Designing a nanobody against a bacterial YcfA-like protein

Target, YcfA-like protein: MHRLNKIQKILKTYKLQVVNTKKGKHPFKVKGIILGTTRHHTYPLKVHGKNPEISKSYLNGIIEEFNLPGNAFTT

Starting nanobody (both chains are numbered sequentially): QVQLQESGGGLVQAGGSLRLSCAASGNTDSIEVMGWYRQAPGKEREFVAAIDLGGIAVYADSVKGRFTISRDNAKNTVYLQMNSLKPEDTAVYYCASENEEYWGQGTQVTVSS

Backbone model:
């Protein structure tokens, strides 16, 4: 289980950003280049709060959407 | 339409360096990501590196620490500095635009032992 601030640290090692759009519906997004491609992608996180917990299903979604290694978020 | 023009390939000894350039022309306003792929004889084309407008770069594991991608947005030109070259880096190197929509014709890099 990881909170958003820890996820951001891991994402930075893959050159991915977490941005805050300040909109109520989806205030956080993950942005960057899909690993191994020239494709830019944006993946919304439907979470609220300053430092929300990020579910395993969201972590798996990030792995799939950005072609990350399956163990990207394991301790 | 976008046209991509590679240059800078050639023959170099192992341990040597080369710098590739890729100049983009035409309707370049929407190109956020540019990158490099390579294809060795008998192998599939593989990703090498990509860079976005903000200068954020990603690399294949096989080239990390040896290759550096950079970008001059005013010239619409992307560079690949290749250091510590190995024979296994021998390939045709292709410049590619975002989403692999446009490709250059390729430049040959040959690394001899």
């Amino acid at each position: 289980m990881h909170r958003l601030n820890k996820i951001q640290k891991i994402l930075k090692t893959y050159k991915l950003q977490v941005v805050n759009t300040k909109k109520g519906k989806h205030p956080f997004k993950v942005k960057g280049i899909i690993l191994g491609t020239t494709r830019h992608h944006t993946y919304p996180l439907k979470v609220h709060g300053k430092n929300p917990e990020i579910s395993k299903s969201y972590l798996n979604g990030i792995i799939e959407e950005f072609n990350l290694p399956g163990n990207a978020f394991t301790t | 339409q976008v046209q991509l023009q590679e240059s800078g390939g050639g023959l170099v000894q192992a341990g040597g360096s080369l710098r590739l350039s890729c100049a983009a022309s035409g309707n370049t306003d929407s190109i956020e990501v540019m990158g490099w792929y390579r294809q060795a004889p008998g192998k599939e084309r593989e990703f090498v590196a990509a860079i976005d407008l903000g200068g954020i770069a990603v690399y294949a594991d096989s080239v990390k620490g040896r290759f550096t991608i950079s970008r001059d947005n005013a010239k619409n030109t992307v560079y690949l500095q290749m250091n510590s070259l190995k024979p296994e880096d021998t390939a045709v190197y292709y410049c590619a635009s975002e989403n692999e929509e446009y490709w250059g014709q390729g430049t040959q890099v040959t690394v001899s032992s």

All structures and effects on binding described here were computed, and none was measured.

1. The predicted effect of Gly35Asp/Ile51Leu/Ala57Asn/Val58Ile on binding, judged against the parent sequence (the best design so far), was a reduction. Binder Val58, in CDR2, had packed against target Lys15 and Ile33, while the other changed residues only grazed the target. The variant could not be placed reliably, so its new contacts were unknown.

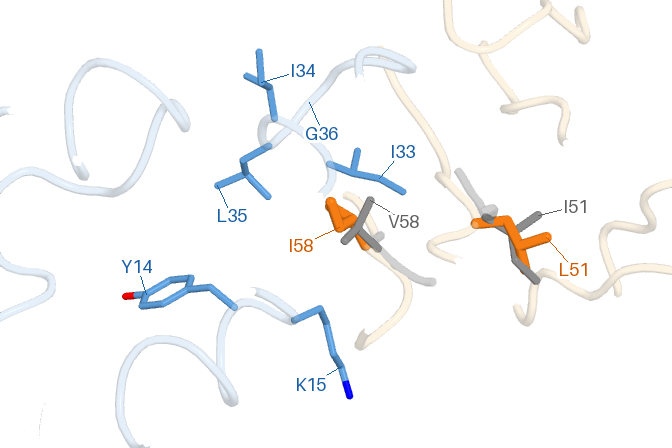
Val58Ile and Ile51Leu laid onto the parent's pose near target Lys15 and Ile33, with old side chains gray, new ones orange and target residues blue. Dashes in these pictures mark polar contacts in a single prediction; the text follows the consensus of the predictions, so the two can differ.

2. Introduced into the parent sequence, Val33Pro/Gly35Phe/Val58Ile/Glu100Asp impaired predicted binding. Binder Val33, in CDR1, had rested against target Ile33, Thr38 and His40, and the backbone of binder Glu100, in CDR3, had hydrogen-bonded to target Thr38. No dependable pose emerged. Proline or the bulky phenylalanine may have distorted this surface.

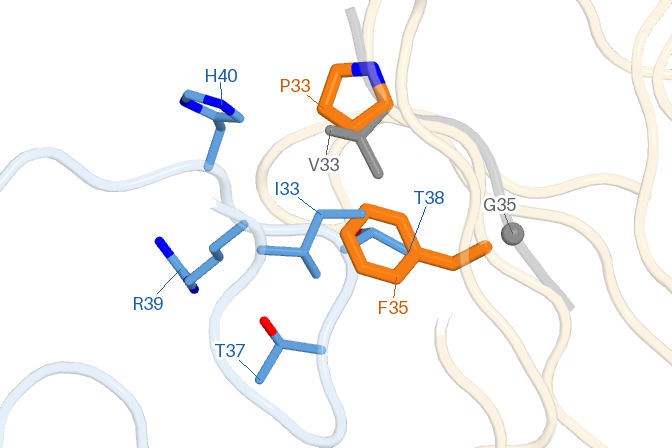
Val33Pro and Gly35Phe laid onto the parent's pose near target Ile33, Thr38 and His40.

3. The variant with Gly35Lys/Asp52Asn/Ile56Thr/Ala57Lys was a weaker predicted binder than the parent sequence, and its placement was uncertain. Binder Ile56, in CDR2, had packed on target Lys15. Removing a negative charge and adding two lysines may have suited this lysine-rich target poorly.

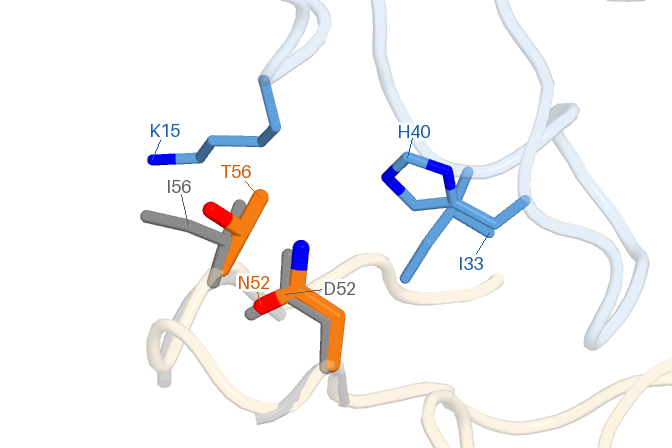
Ile56Thr and Asp52Asn laid onto the parent's pose near target Lys15 and Ile33.

4. The computed effect of Ala57Pro/Ala96Gly was a loss of binding relative to the parent sequence, with no trustworthy pose. The two alanines had only brushed target Lys15 and Thr38, respectively, so contacts did not explain the result. Proline restricts a backbone and glycine loosens it, and either could have altered the binder's shape.

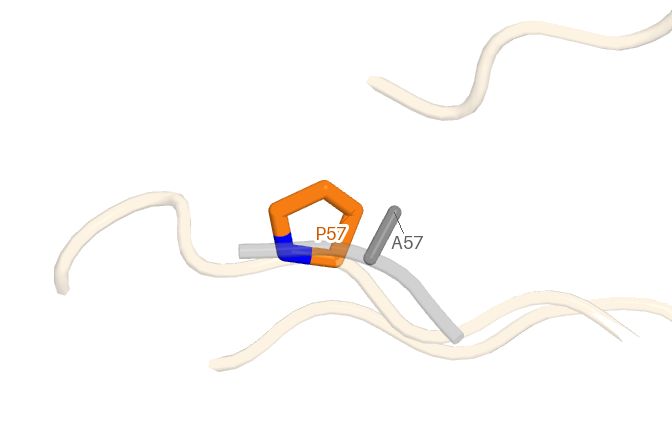
Ala57Pro, with no target residue close enough to be drawn.

5. Placed in the parent sequence, Ala50Leu/Ile51Leu/Asp52Glu/Asn99Tyr weakened modelled binding and left the pose unresolved. Binder Ala50, in CDR2, had packed on target Ile33 and Thr38, where leucine may have lacked room. Binder Asn99, in CDR3, had hydrogen-bonded to target Thr38 through its backbone.

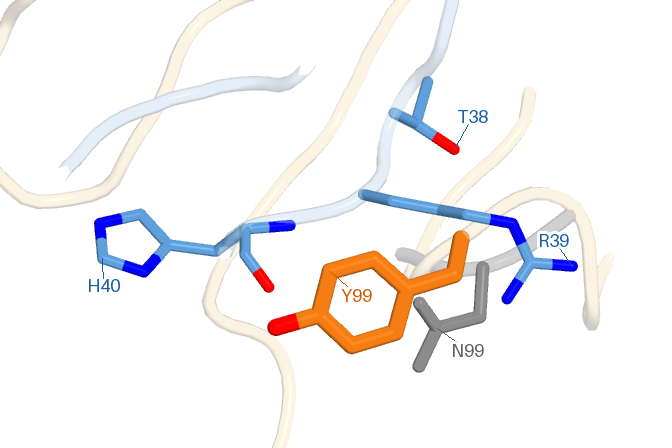
Asn99Tyr laid onto the parent's pose beside target Thr38, Arg39 and His40.

6. With Ala96Tyr/Asn99Tyr, the nanobody was expected to bind less well than the parent sequence. Both positions lay near target Thr38, and two large rings could have crowded the close approach that backbone hydrogen bonds require. No reliable complex was available to confirm this.

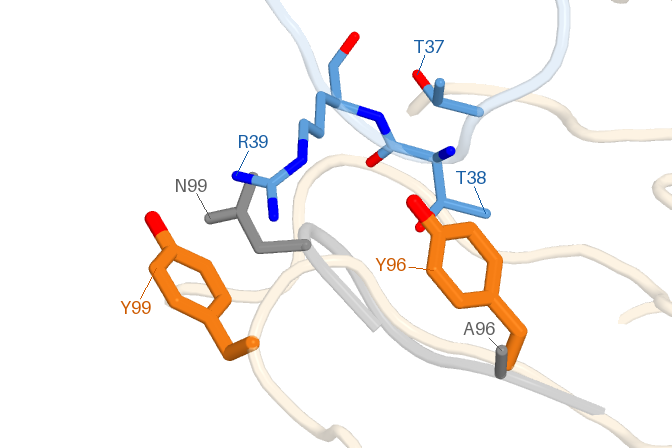
Asn99Tyr and Ala96Tyr laid onto the parent's pose near target Thr37, Thr38 and Arg39.

7. The predicted effect of Ala57Thr/Val58Ala, against the parent sequence, was again a reduction, with an uncertain pose. Alanine lacks the branched carbons with which binder Val58 had met target Lys15 and Ile33. Lost packing was a plausible cause, although the change at 57 could also have contributed.

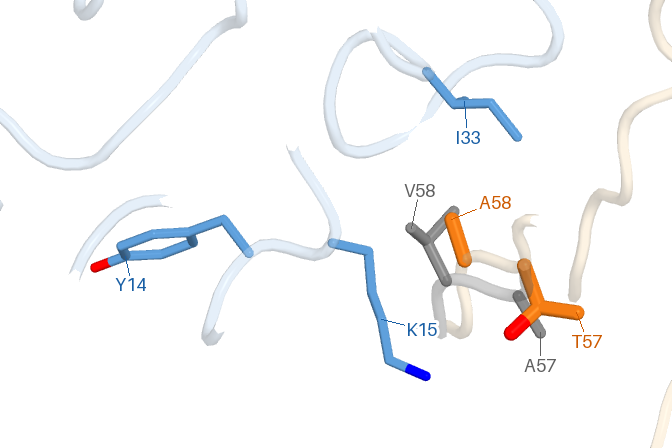
Val58Ala and Ala57Thr near target Tyr14, Lys15 and Ile33.

8. In the parent sequence, Ile56Phe/Ser97Asn lowered computed binding. Binder Ile56 had lain against target Lys15, and the backbone of binder Ser97 had hydrogen-bonded to target Thr38. Either larger side chain might have disturbed its site, but the variant found no convincing position on the target.

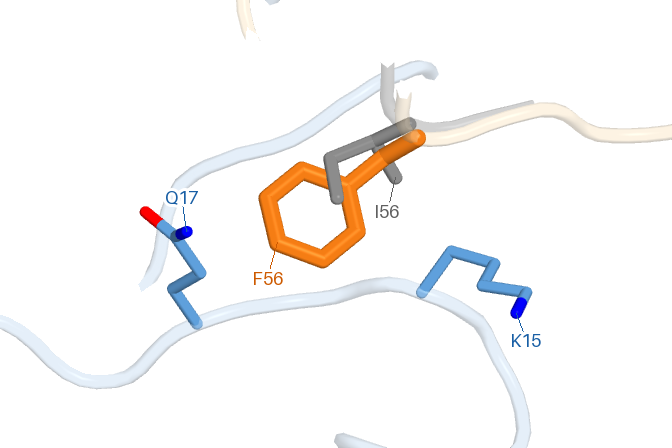
Ile56Phe near target Lys15 and Gln17.

9. The Gly35Ile/Asp52Asn/Ala57Tyr/Asn99Leu variant was a poorer predicted binder than the parent sequence and could not be positioned with confidence. It added hydrophobic bulk at binder positions 35 and 99, both near target Thr38, and at 57, near target Lys15. No single change could be blamed.

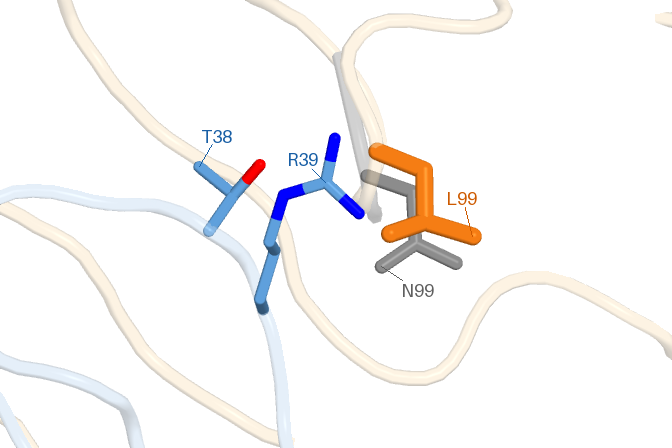
Asn99Leu laid onto the parent's pose near target Thr38 and Arg39.

10. The modelled effect of Gly35Ser/Ile56Pro was a decline from the parent sequence, without a settled pose. Proline may have bent CDR2 and spoiled the packing on target Lys15. Every replacement of binder Gly35 so far had fared poorly, though always alongside other changes.

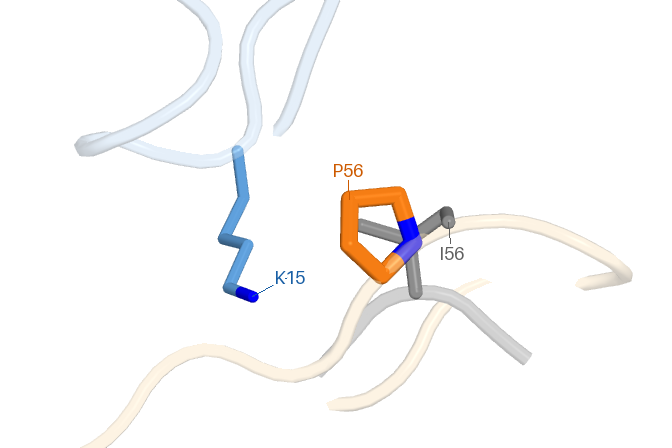
Ile56Pro laid onto the parent's pose beside target Lys15.

11. Introduced into the parent sequence, Ala57Leu/Glu98Asp boosted predicted binding. Binder Leu57 still only grazed target Lys15, while Asp98 lightly touched target Arg39 as well as Thr38 and His40. The clearer shifts were elsewhere. Binder framework residue Tyr37 gained packing on target Thr37 and a hydrogen bond to the backbone of target Thr38. Binder Glu32 lost its hydrogen bond to target His40, and binder Asn99 its backbone pairing with target Thr38. The benefit may therefore have come from a reseating of the interface. Both changes were carried forward.

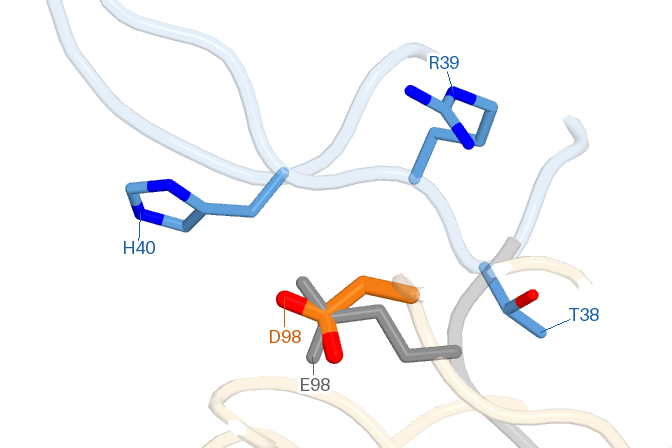
Glu98Asp near target Thr38, Arg39 and His40.

12. The variant with Asp29Ser/Glu32Lys/Gly54Glu/Asn99Asp was a stronger predicted binder than the parent sequence. Binder Gly54, in CDR2, had made no lasting contact, whereas Glu54 formed a salt bridge with target Lys31 and a hydrogen bond to target Gln17. Binder Lys32 packed on target His40 as the glutamate had, and positions 29 and 99 made no steady contact before or after. The new charge pair was the likeliest cause, though it was not tested alone. All four changes were kept.

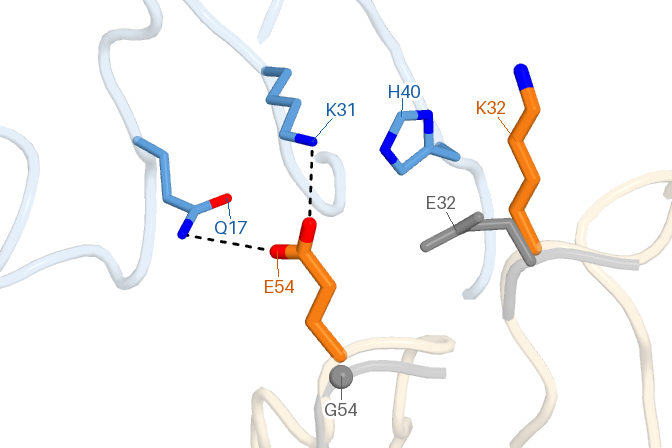
Glu32Lys and Gly54Glu with target Gln17, Lys31 and His40.

13. The computed effect of Leu53Ser/Leu57Ala/Val58Thr/Glu101Lys, judged against the parent sequence, was an improvement. Binder Thr58, similar in shape to valine, preserved the packing on target Lys15 and Ile33. Positions 53 and 101 stayed clear of the target, and the restored Ala57 still only skimmed target Lys15, suggesting that leucine had been dispensable.

Elsewhere, binder Ala50 gained packing on target Ile33, binder Ile56 reached target Gln17, and the backbone of binder Asp99 paired with that of target Thr38. Binder Tyr37 lost its packing on target Thr37. The gain seemed indirect, and this variant became the parent sequence.

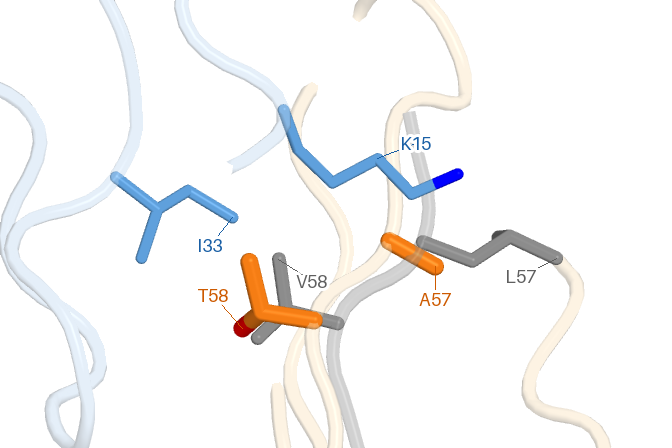
Val58Thr and Leu57Ala near target Lys15 and Ile33.

14. Placed in the parent sequence, Lys32His/Val33Thr/Ala50Val/Ile56Met severely impaired predicted binding and left no credible pose. All four original residues had packed on the target: Lys32 on His40, Val33 on Ile33, Thr38 and His40, Ala50 on Ile33, and Ile56 on Lys15 and Gln17. Modest changes of shape and polarity may have added up across this closely fitted surface.

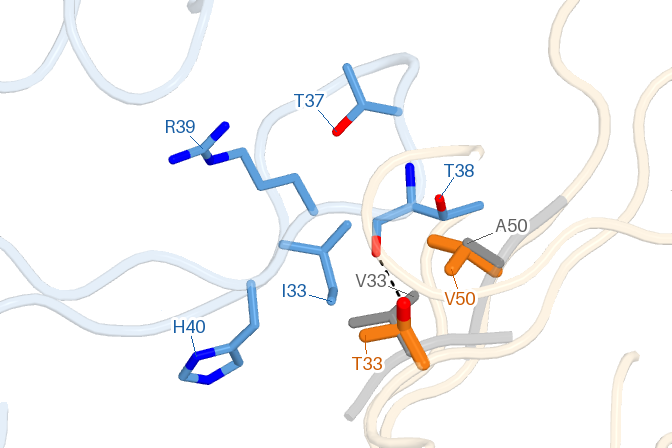
Val33Thr and Ala50Val near target Ile33, Thr38 and His40.

15. With Lys32Gln/Glu54Arg/Ser97Trp/Asp99Asn, the nanobody was expected to bind far more weakly than the parent sequence, and its pose was undetermined. Arginine put a positive charge where binder Glu54 had paired with target Lys31. Asparagine removed the charge of binder Asp99, which had packed on target Arg39, and tryptophan added bulk near target Thr38. Any of these could have contributed.

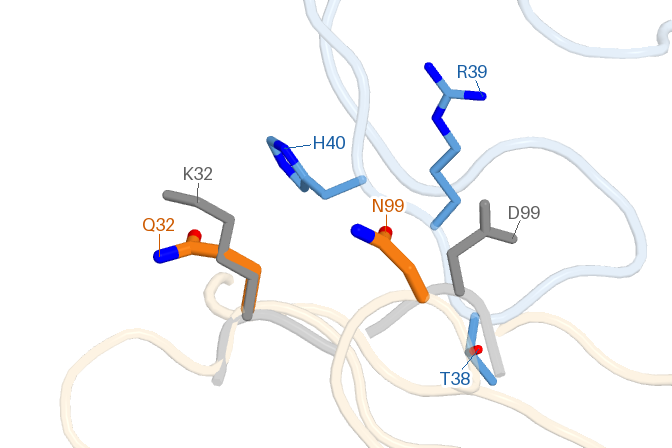
Asp99Asn and Lys32Gln laid onto the parent's pose near target Thr38, Arg39 and His40.

16. The predicted effect of Val33Gly/Met34Trp/Gly35Pro/Thr58Asp was a large drop from the parent sequence, with no reliable placement. Glycine removed the binder side chain that had touched target Ile33, Thr38 and His40, and aspartate brought a charge next to the hydrophobic target Ile33. Tryptophan and proline may also have strained the nanobody's fold.

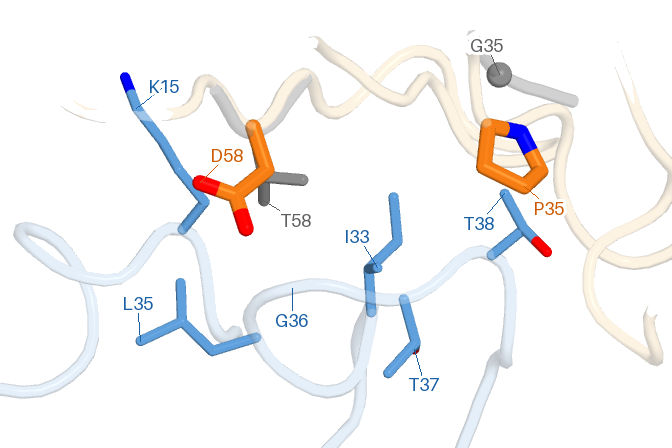
Thr58Asp and Gly35Pro laid onto the parent's pose near target Lys15, Ile33 and Thr38.

17. In the parent sequence, Gly55Leu/Asp98Gly strengthened modelled binding, although neither new residue contacted the target steadily. Binder Asp99 and Glu100 gave up their backbone hydrogen bonds to target Thr38, and Asp99 instead bonded to the backbone of target His40. Binder Phe47, in the framework, and Ala50 gained packing on target Thr38. Glycine's flexibility may have let CDR3 resettle, but the two changes were not separated. Both were carried forward.

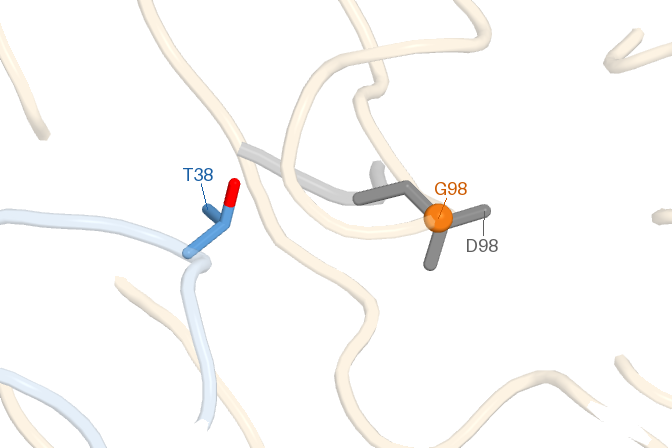
Asp98Gly near target Thr38.

18. The Val33Ala/Ala50Arg/Asp99Phe/Glu100Val variant was a much weaker predicted binder than the parent sequence and had no dependable pose. It trimmed binder Val33 and put a long, charged side chain where binder Ala50 had fitted against target Ile33 and Thr38. It also removed both acidic residues that had packed on target Arg39. Shape and charge probably both suffered.

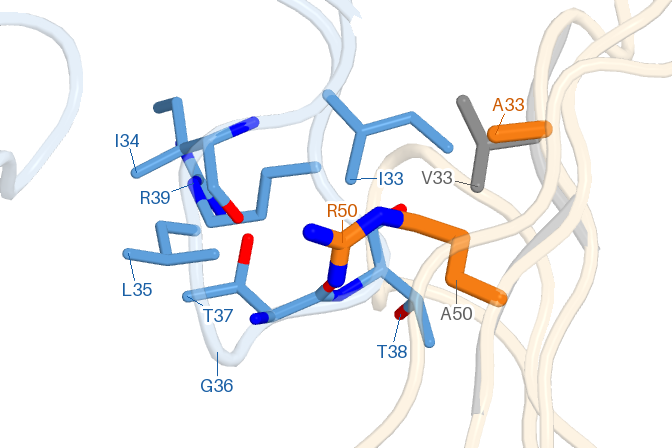
Ala50Arg and Val33Ala laid onto the parent's pose near target Ile33 and Thr38.

19. The computed effect of Thr58Val/Asp99Asn, against the parent sequence, was a large reduction. Binder Val58 kept the packing on target Lys15 and Ile33. Binder Asn99, however, lost the hydrogen bond to the backbone of target His40 and only brushed target Arg39, while binder Asp52 lost its packing on target Ile33. This pointed to position 99, without isolating it: aspartate accepts hydrogen bonds well and complements a nearby arginine, whereas asparagine is neutral.

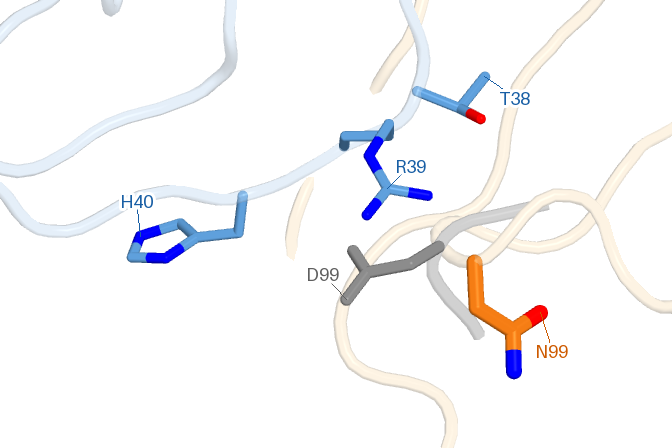
Asp99Asn near target Thr38, Arg39 and His40.

The best design was variant 17, predicted to bind far better than the starting nanobody, with a moderately confident interface. Relative to the start, it carried Asp29Ser/Glu32Lys/Leu53Ser/Gly54Glu/Gly55Leu/Val58Thr/Glu98Gly/Asn99Asp/Glu101Lys.

Final sequence: QVQLQESGGGLVQAGGSLRLSCAASGNTSSIKVMGWYRQAPGKEREFVAAIDSELIATYADSVKGRFTISRDNAKNTVYLQMNSLKPEDTAVYYCASGDEKYWGQGTQVTVSS

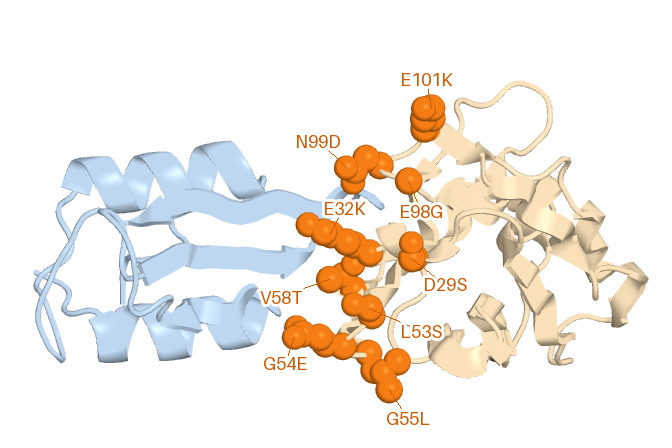
The whole final complex, with the target pale blue, the binder pale orange and side chains that differ from the start as orange spheres.

The predictions favored a compact binder surface over target Ile33 and Thr38, built on Val33 and a small Ala50. Beside these, the binder's aromatic Phe47 covered target Gly36 to Thr38, and Tyr37 hydrogen-bonded to the backbone of target Thr38. Branched side chains suited binder positions 56 and 58, with isoleucine against target Lys15 and Gln17 and threonine against target Lys15 and Ile33. Binder Asp52 added packing on target Ile33, and Lys32 on target His40.

Around this center, the predictions favored acidic binder residues facing the target's positive charges: Glu54 at Lys31, and Asp99 and Glu100 at Arg39, with Asp99 also bonding to the backbone of target His40. They disfavored variants that enlarged binder Ala50, replaced Val33, Gly35 or Ile56, introduced proline, or removed the negative charge at 54 or 99. Because every variant combined several changes, these preferences remained inferences about each position.